The target is a heme-binding protein from Acetobacteraceae, or possibly one domain of it.

Target sequence: MHTLYHRIDSAMTAIEAHSERYCCCVLNEQGQEILFFRSTEILPCSEGFSRAKAVTAHAFQLDTQTLLTISQITEAIKDTRYCFLAGGLIFPSPTGKTLFIGLSSDKPDSDHKAALAAAQALTSTEILP

Starting nanobody, numbered sequentially along the chain: QVQLQESGGGLVQAGGSLRLSCAASGSTDNIDQFGWYRQAPGKQRELVAVIFGSAEFDADSVKGRFTISRDNAKNTVYLQMDSLRPEDTAVYYCNARAVKGGFKEYWGQGTQVTVSS

Folding the sequences together gives this model.
């Protein structure tokens, strides 16, 4: 099995195109956290938001940006485990391993795009020496 | 493994109704979620309705006008569109998601809905 750890530098570079201050959480298909990485300077609450976004994408099997368009769900569910803000992402890997990603940054309007960039960098199939 | 075929699109006058169908074939037993999305020219694709198991939701942009439903015996998902408006003009896509055995997502080819004033 390929380790995602070799791709973290690429993922950080990809996220930095969108925001320099962030937290990124990655869950496997069972909802277990397999990666967490962050910039050195961001508010500690962003750790919690990044994790909650990933948990939410996993629990609902939808990106949190999409869930925001269904007020019936976001208004009815009062559970502190969940964060319905954009930045929670389901990413089916080319290798067949789906990642559930949560990204929280100081530029929330870019969180979805940053999560997608991170996922693409983490799952790149480029051949390494 | 799963193929989705939309039908029922066409031209309809504003205020009218239309029913879209999405026939699912192949390995459909593990599908956990169906959805309808739409994309108007020059705009991003957006969700209009979703089913989680037996729970049915419509998106805020179409709230109260569109209803998603499923007929398990026919492996078919429907979108009932009532009180249609010109801004509902778009290509409508059926979507299915399966989680058992790893996440998989399937899309139909789309069906055009045009609402004239």
């Amino acid at each position: 099995m390929h380790t995602l750890y070799h791709r973290i530098d690429s993922a950080m570079t990809a996220i930095e195109a969108h925001s320099e201050r962030y937290c990124c959480c990655v869950l496997n298909e069972q909802g277990q956290e397999i990666l967490f990485f962050r910039s050195t300077e961001i508010l500690p609450c962003s750790e919690g938001f990044s994790r909650a976004k990933a948990v939410t994408a996993h629990a609902f099997q939808l990106d949190t940006q999409t869930l925001l368009t269904i007020s019936q769900i976001t208004e009815a569910i009062k559970d502190t485990r969940y964060c319905f803000l954009a930045g929670g992402l389901i990413f089916p890997s080319p290798t067949g391993k789906t990642l559930f990603i949560g990204l929280s940054s100081d530029k929330p309007d870019s969180d979805h795009k940053a999560a997608l960039a991170a996922a693409q960098a983490l799952t790149s199939t480029e051949i390494l020496p | 493994q799963v193929q989705l075929q939309e039908s029922g699109g066409g031209l309809v006058q504003a205020g009218g109704s239309l029913r879209l169908s999405c026939a699912a074939s192949g390995s459909t037993d593990n599908i956990d979620q169906f959805g309808w999305y739409r994309q108007a020219p020059g705009k991003q694709r957006e969700l209009v309705a979703v089913i989680f198991g037996s729970a049915e939701f419509d998106a805020d942009s179409v709230k109260g006008r569109f209803t998603i439903s499923r007929d398990n015996a026919k492996n078919t998902v429907y979108l009932q569109m009532d009180s249609l408006r010109p801004e509902d003009t778009a290509v409508y896509y059926c979507n299915a998601r399966a989680v058992k055995g790893g996440f998989k997502e399937y899309w139909g080819q789309g069906t055009q809905v045009t609402v004239s004033s």

Every structure here is a computer model, and every verdict on binding is calculated rather than measured.

## Candidate 1: Phe52Ile and Asp58Asn

In the binder's CDR2, Phe52 rests against the target's Phe60, Leu62 and Ile73, while Asp58 hydrogen-bonds to target Gln72. Should Phe52Ile and Asp58Asn be made, recognition of the target is predicted to improve.

Ile52 only grazes the target's Leu62 and Ile73, and Asn58 brushes its Thr69, Ile70 and Gln72. These lighter contacts don't explain the gain, and neither mutation can be credited alone. Both enter the parent sequence, the best design so far.

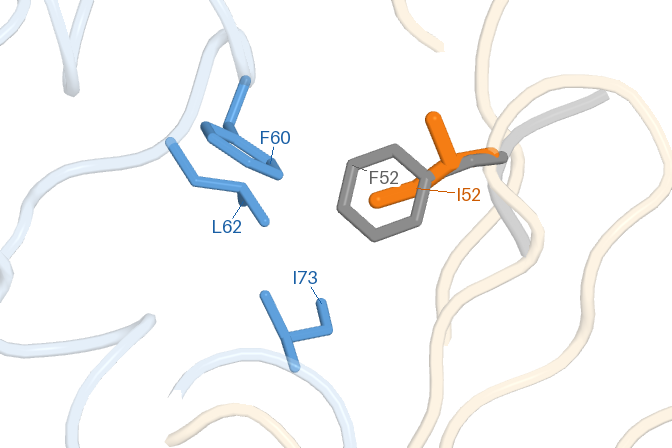
Phe52Ile beside target Phe60, Leu62 and Ile73, with the old side chain gray, the new one orange and target residues blue. These views use one predicted model apiece and draw its polar contacts as dashes; the text counts only contacts that most of the models share.

## Candidate 2: Val99Asn

Val99, in the binder's CDR3, leans on target Gln61. Bottom line on Val99Asn: improved predicted binding.

Asparagine keeps that contact and adds a hydrogen bond to the backbone of target Glu29. Its amide probably suits these polar loops better than valine's hydrocarbon. Asn99 joins the parent sequence.

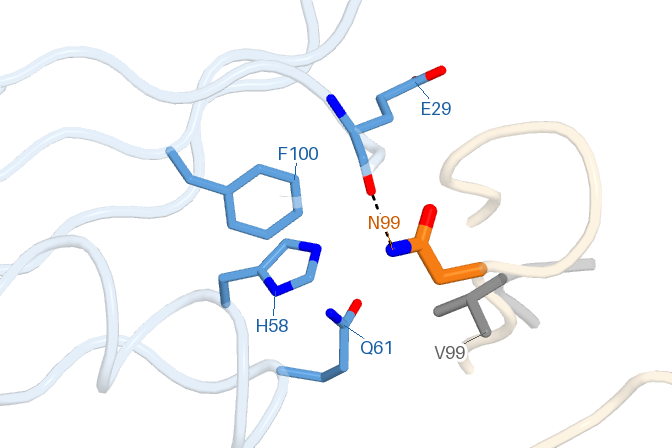
Val99Asn with target Glu29, His58, Gln61 and Phe100.

## Candidate 3: Arg97Ile

The binder's Arg97, also in CDR3, hydrogen-bonds to the backbone of target Gln61. The modelled complex with Arg97Ile is likely far looser than with the parent sequence.

No reliable binding arrangement emerges. Isoleucine is short and has no side-chain hydrogen-bond donor, so losing arginine's link is a plausible cause. Arg97 stays.

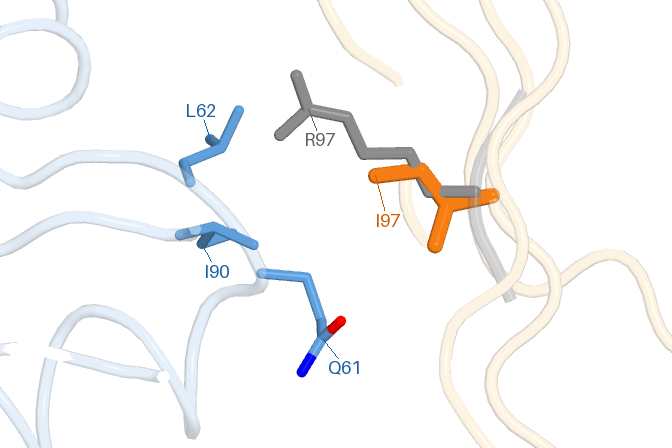
Arg97Ile laid onto the parent's pose, near target Gln61, Leu62 and Ile90.

## Candidate 4: Phe57Leu and Phe103Leu

The binder's Phe57, in CDR2, lies against target Ile70, Gln72 and Ile73. In CDR3, Phe103 nestles among target Gln61, Ile90, Pro92, Thr98 and Phe100, its backbone bonded to target Glu29. With both changed to leucine, recognition is expected to deteriorate.

Leu57 keeps the same partners. Leu103 retains the target's Ile90, Pro92 and Thr98, gaining a backbone hydrogen bond to the last, but loses the others. Binder Asn99 also lets go of Glu29. That points to position 103 without isolating it, and the parent sequence stands.

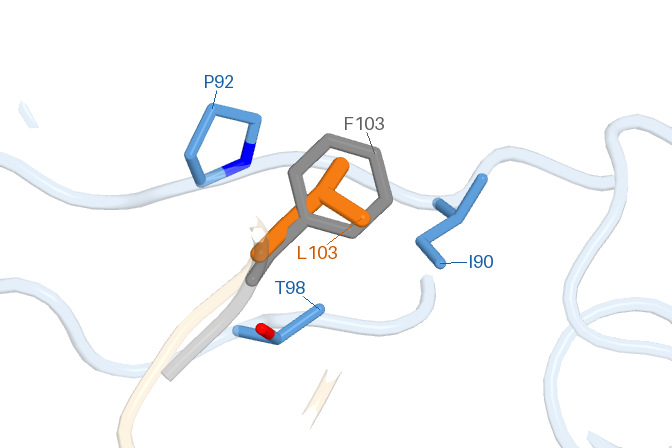
Phe103Leu with target Ile90, Pro92 and Thr98, the old binder laid onto the new pose.

## Candidate 5: Arg97Phe and Phe103Leu

These mutations replace the binder's arginine bonded to target Gln61 and its ring beside target Ile90 and Phe100. Bottom line on the pair: much poorer predicted binding.

The model cannot place this binder convincingly. Phenylalanine cannot supply arginine's hydrogen bond, though the smaller side chain at 103 may share the blame. Neither is kept.

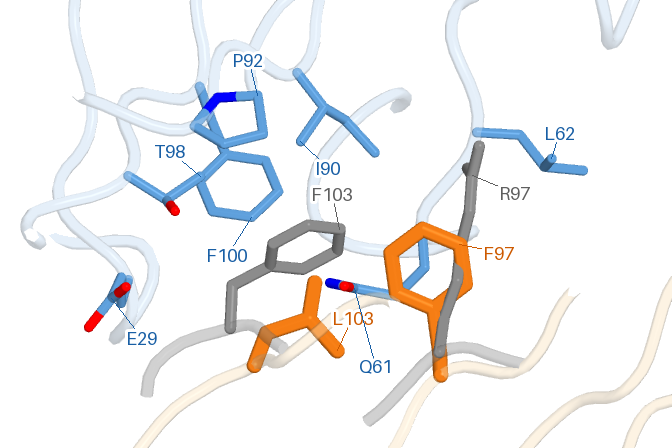
Arg97Phe and Phe103Leu laid onto the parent's pose, near target Glu29, Gln61, Ile90 and Phe100.

## Candidate 6: Ala59Asn, Arg97Ile and Gly102Tyr

The binder's Ala59 and Gly102 just skim target Thr69 and Glu29, respectively, while Arg97 holds the target's Gln61 backbone. With all three mutations, the computed complex is likely much looser than the parent's.

Its geometry is unresolved. Arg97Ile does this alone, so we learn little about its companions. All are dropped.

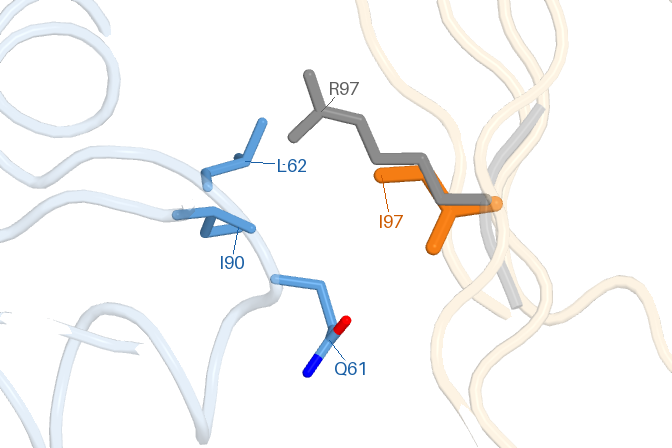
Arg97Ile laid onto the parent's pose, beside target Gln61, Leu62 and Ile90.

## Candidate 7: Phe103Asn

The binder's Phe103 covers a largely nonpolar target patch that includes Ile90, Pro92 and Phe100. Should it become asparagine, predicted recognition deteriorates sharply.

No dependable pose is found. A small polar amide is presumably a poor substitute for a broad ring on this surface. The mutation is discarded.

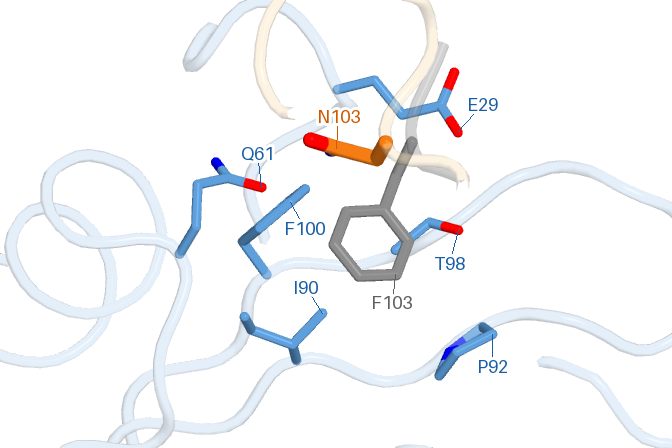
Phe103Asn laid onto the parent's pose, near target Ile90, Pro92, Thr98 and Phe100.

## Candidate 8: Ile52Met, Asn99Ile and Phe103Pro

The binder's Ile52 lightly touches target Phe60, Leu62 and Ile73, while Asn99 and Phe103 both engage target Glu29 and Gln61. Bottom line on this trio: far poorer binding, as modelled.

The binder finds no clear placement. Isoleucine removes a hydrogen-bonding amide, and proline removes both the aromatic ring and the backbone NH. Either could matter, and methionine's role is unknown. None carries forward.

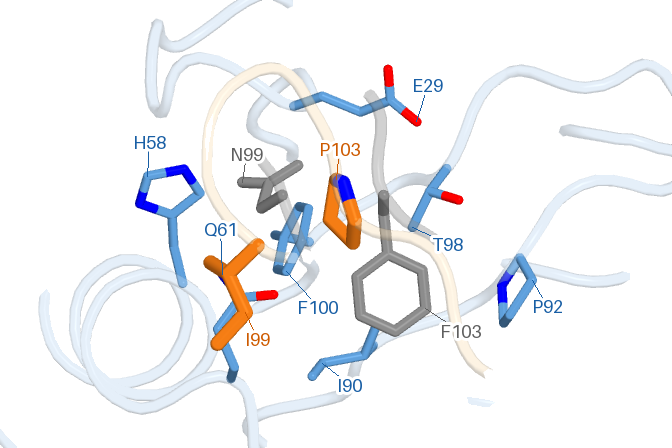
Asn99Ile and Phe103Pro laid onto the parent's pose, near target Glu29, Gln61, Ile90 and Phe100.

## Candidate 9: Ile52Val and Ala59Val

Both binder positions sit at the edge of contact, Ile52 by target Phe60, Leu62 and Ile73, and Ala59 by target Thr69. The complex bearing both valines is predicted to be far looser than the parent's.

Val59 now presses on Thr69, but Val52 has no lasting contact. The binder also loses Leu47's contact with target Ile70, Asn58's backbone bond to target Gln72 and Asn99's bond to target Glu29. Such scattered losses suggest the whole binder shifts. The parent sequence is unchanged.

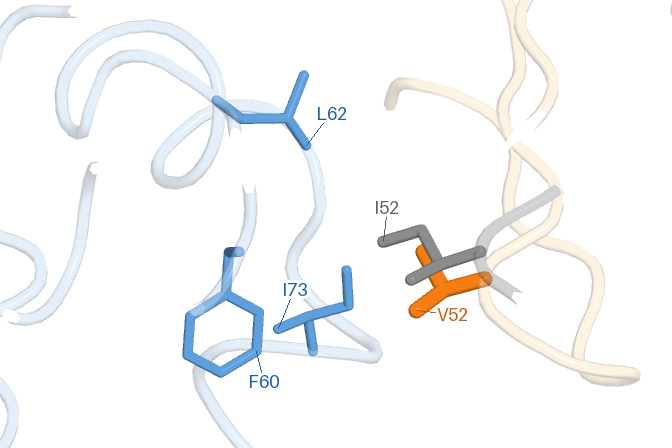
Ile52Val with target Phe60, Leu62 and Ile73.

## Candidate 10: Phe57Trp

The binder's Phe57 sits against Ile70, Gln72 and Ile73, in a partly helical stretch of the target. Should tryptophan replace it, recognition is expected to deteriorate greatly.

The model yields no trustworthy complex. Leucine reaches the same partners as phenylalanine, so the larger double ring may simply be too bulky. Tryptophan is rejected.

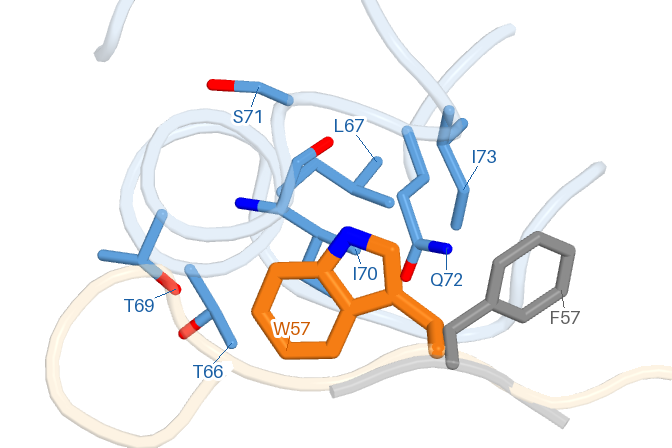
Phe57Trp laid onto the parent's pose, along target Thr66 to Ile73.

## Candidate 11: Gln33Met

Gln33, in the binder's CDR1, hydrogen-bonds to the backbone of target Phe60 and lies against target Leu62. Bottom line on Gln33Met: much poorer computed binding.

No convincing pose remains. Methionine is similar in size but lacks the amide, which suggests that the hydrogen bond is what counts here. Gln33 stays.

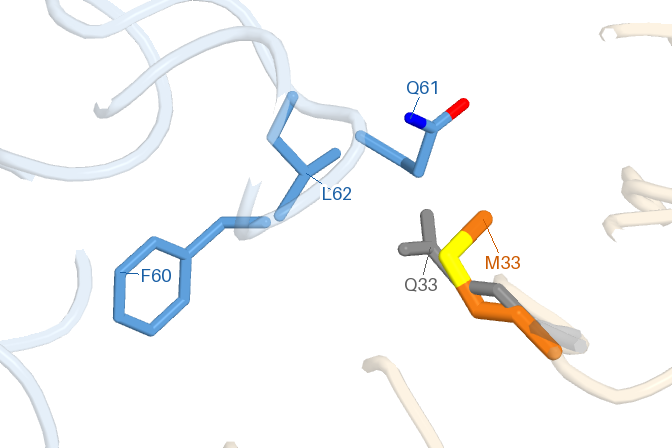
Gln33Met laid onto the parent's pose, near target Phe60, Gln61 and Leu62.

## Candidate 12: Phe57Leu, Gly102Ser and Phe103Tyr

The binder's Phe57 meets target Ile70, Gln72 and Ile73, Gly102 grazes target Glu29, and Phe103 covers the patch around target Ile90. The modelled complex with these three mutations is likely tighter than the parent's.

Leu57 and Ser102 make the same contacts as their predecessors. Tyr103 keeps the backbone bond to target Glu29 and rests on that residue and on target Ile90, Thr98 and Phe100, giving up Gln61 and Pro92. Binder Asp32 gains a hydrogen bond to target Gln61, and Arg97 settles against Gln61 as Asn99 leaves it. The binder's Gly101 backbone bonds to target Gln30.

Tyrosine's ring and polar tip may suit a nonpolar patch with a polar rim, but no single mutation can claim the gain. All three enter the parent sequence.

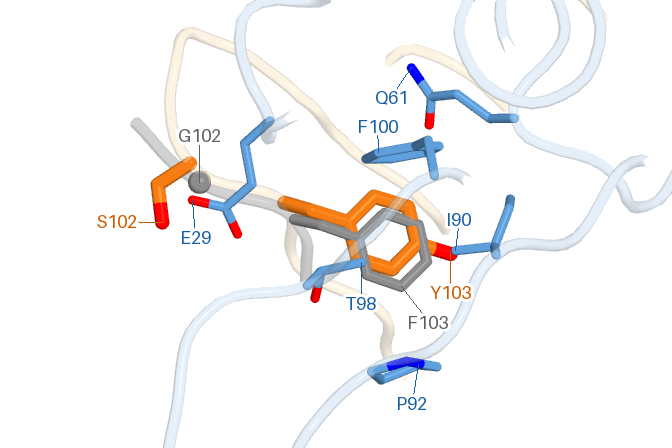
Phe103Tyr and Gly102Ser with target Glu29, Gln61, Ile90, Pro92, Thr98 and Phe100.

## Candidate 13: Asp32Thr, Arg97Tyr and Ala98Tyr

These binder residues surround target Gln61: Asp32 and Arg97 hydrogen-bond to it and lean on it, while Ala98 brushes it. Should all three mutations be made, predicted recognition falls steeply.

The binder's position becomes uncertain. This fits the other Arg97 replacements, although losing Asp32 or crowding position 98 could contribute. None is adopted.

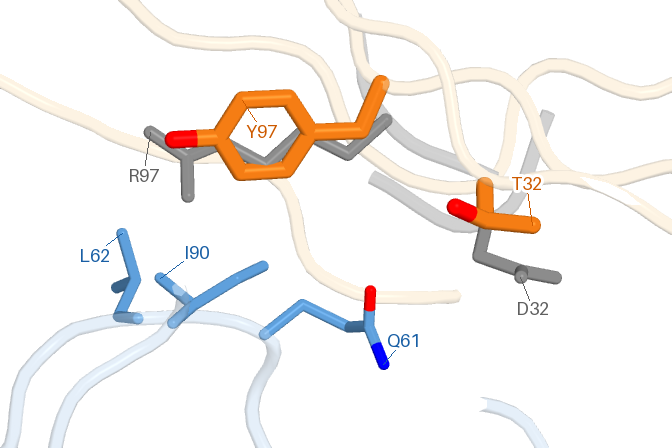
Arg97Tyr and Asp32Thr near target Gln61, Leu62 and Ile90.

## Candidate 14: Asn99Phe, Lys100Ser and Tyr103Leu

The binder's Asn99 now hydrogen-bonds to target His58 as well as the Glu29 backbone. Its Lys100 has no stable partner, and Tyr103 spans target Glu29, Ile90, Thr98 and Phe100. Bottom line on these mutations: far poorer predicted binding.

Phe99 merely rests on target Gln61, Ser100 stays out of contact, and Leu103 reaches only target Ile90 and Pro92. Binder Asp32 and Gly101 lose their hydrogen bonds, and Arg97 stops leaning on Gln61. Nonpolar replacements appear to unravel the polar network, so the parent sequence stands.

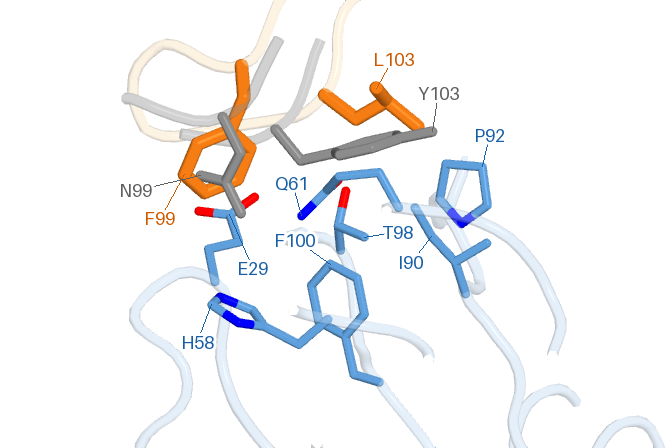
Tyr103Leu and Asn99Phe with target Glu29, His58, Gln61, Ile90 and Pro92.

## Candidate 15: Asp32Leu and Asn99Phe

The binder's Asp32 bonds to target Gln61, and its Asn99 to target Glu29 and His58. With both mutations, the computed complex is likely much looser than the parent's.

Leu32 makes no consistent contact, and Phe99 only skims Glu29. Binder Tyr103 trades target Ile90 for Gln61, Arg97 no longer rests on Gln61, and Gly101 releases target Gln30. Neither new side chain can hydrogen-bond, which probably explains the loss. Both are dropped.

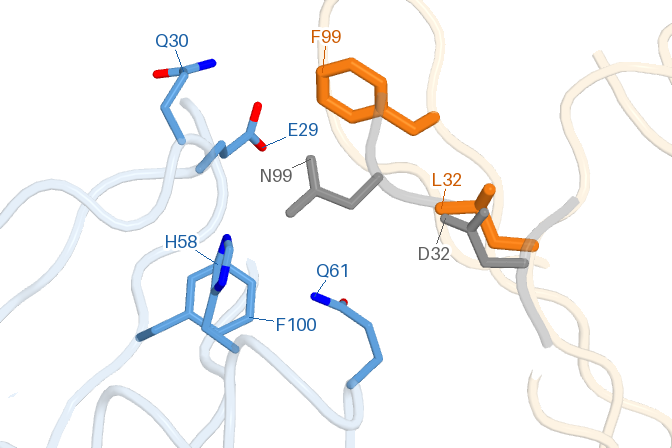
Asn99Phe and Asp32Leu with target Glu29, Gln30, His58 and Gln61.

## Candidate 16: Asp32Thr, Asn99Gln and Tyr103Ile

Here the binder's Asp32 starts on target Gln61, Asn99 on target Glu29 and His58, and Tyr103 on the patch around target Ile90. Should these mutations be made, recognition is expected to deteriorate.

Thr32 hardly reaches Gln61, and Gln99 bonds to Gln61 instead of asparagine's partners. Ile103 keeps the backbone bond to Glu29 and touches target Thr98 and Phe100, while binder Arg97 picks up Ile90. Binder Gly101 loses target Gln30. Retaining some polar links may be why the drop is milder than with Phe99. The candidate is set aside.

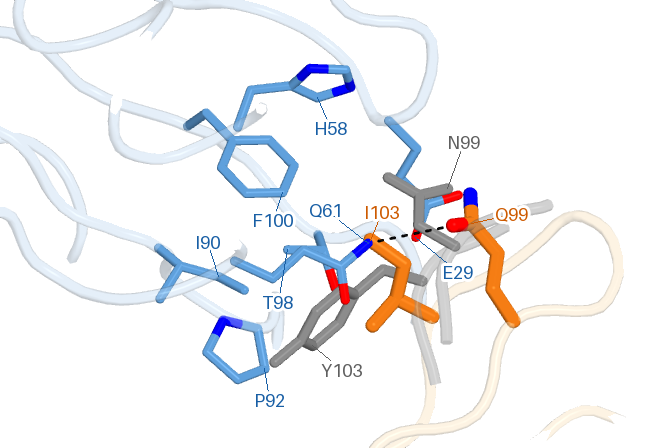
Tyr103Ile and Asn99Gln with target Glu29, His58, Gln61, Thr98 and Phe100.

## Candidate 17: Leu57Val and Tyr103Pro

The binder's Leu57 contacts target Ile70, Gln72 and Ile73, while Tyr103 meets the target with both ring and backbone. Bottom line on this pair: much poorer binding, as predicted.

No credible pose emerges. Valine may be too short, and proline again removes both ring and backbone NH. Neither is kept.

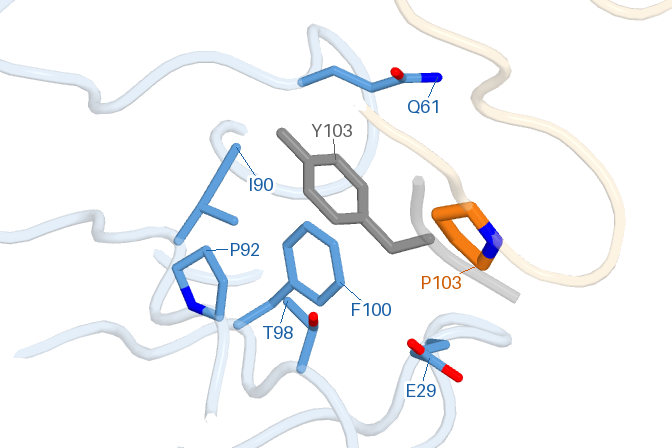
Tyr103Pro laid onto the parent's pose, near target Glu29, Ile90, Thr98 and Phe100.

## Candidate 18: Gln33Tyr, Ala98Lys and Tyr103Ile

The binder's Gln33 bonds to the target's Phe60 backbone, Ala98 grazes target Gln61, and Tyr103 covers target Ile90 and its neighbors. The complex bearing these mutations is predicted to be far looser than the parent's.

The model cannot settle on an arrangement. Ile103 still allows one in candidate 16, so suspicion falls on the lost Gln33 amide or the long, charged Lys98. All three are discarded.

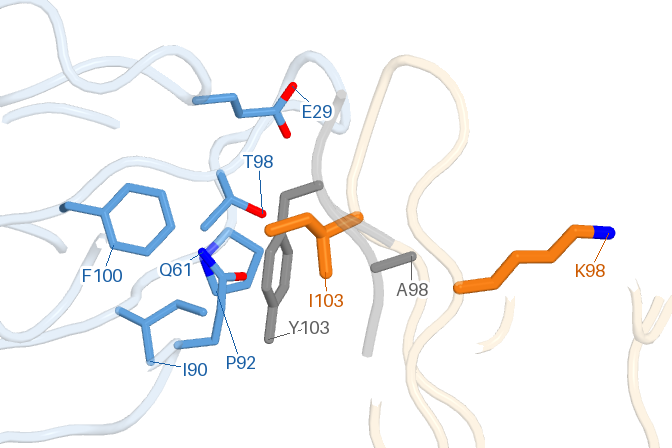
Tyr103Ile and Ala98Lys near target Glu29, Gln61, Ile90, Thr98 and Phe100.

## What this target wants

The best design is candidate 12, carrying Phe52Ile, Phe57Leu, Asp58Asn, Val99Asn, Gly102Ser and Phe103Tyr. Its predicted binding is far better than the starting nanobody's, though the modelled interface is only moderately certain.

Final sequence: QVQLQESGGGLVQAGGSLRLSCAASGSTDNIDQFGWYRQAPGKQRELVAVIIGSAELNADSVKGRFTISRDNAKNTVYLQMDSLRPEDTAVYYCNARANKGSYKEYWGQGTQVTVSS

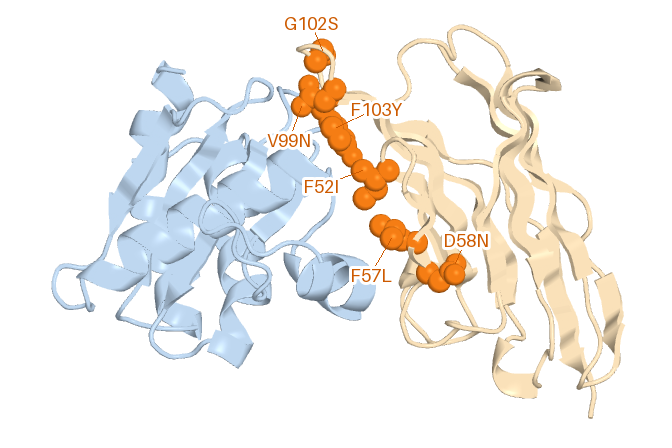
The final complex, with the target pale blue, the binder pale orange and side chains that differ from the start as orange spheres.

The predictions favor hydrogen-bonding side chains around the target's Glu29, His58, Phe60 and Gln61. The binder's Gln33 and Arg97 reach target backbone atoms and have the strongest case for being left alone. Asn99 beats valine, and Asp32 adds a link to Gln61. At binder position 103, the models prefer an aromatic ring, tyrosine in the best design, over the target's Ile90, Thr98 and Phe100.

Against the target's Ile70, Gln72 and Ile73, they favor leucine or phenylalanine at binder position 57, with Asn58's backbone bonded to Gln72. Two binder framework residues complete the interface, though neither is tested: nonpolar Leu47 rests on target Thr66 and Ile70, and Asp60 hydrogen-bonds to target Thr69 and Ser71.

The predictions argue against nonpolar replacements at binder positions 33, 97 and 99, tryptophan at 57, and giving up the ring at 103. Evidence against changing Asp32 or enlarging Ala59 and Ala98 is weaker, because those mutations always come with others.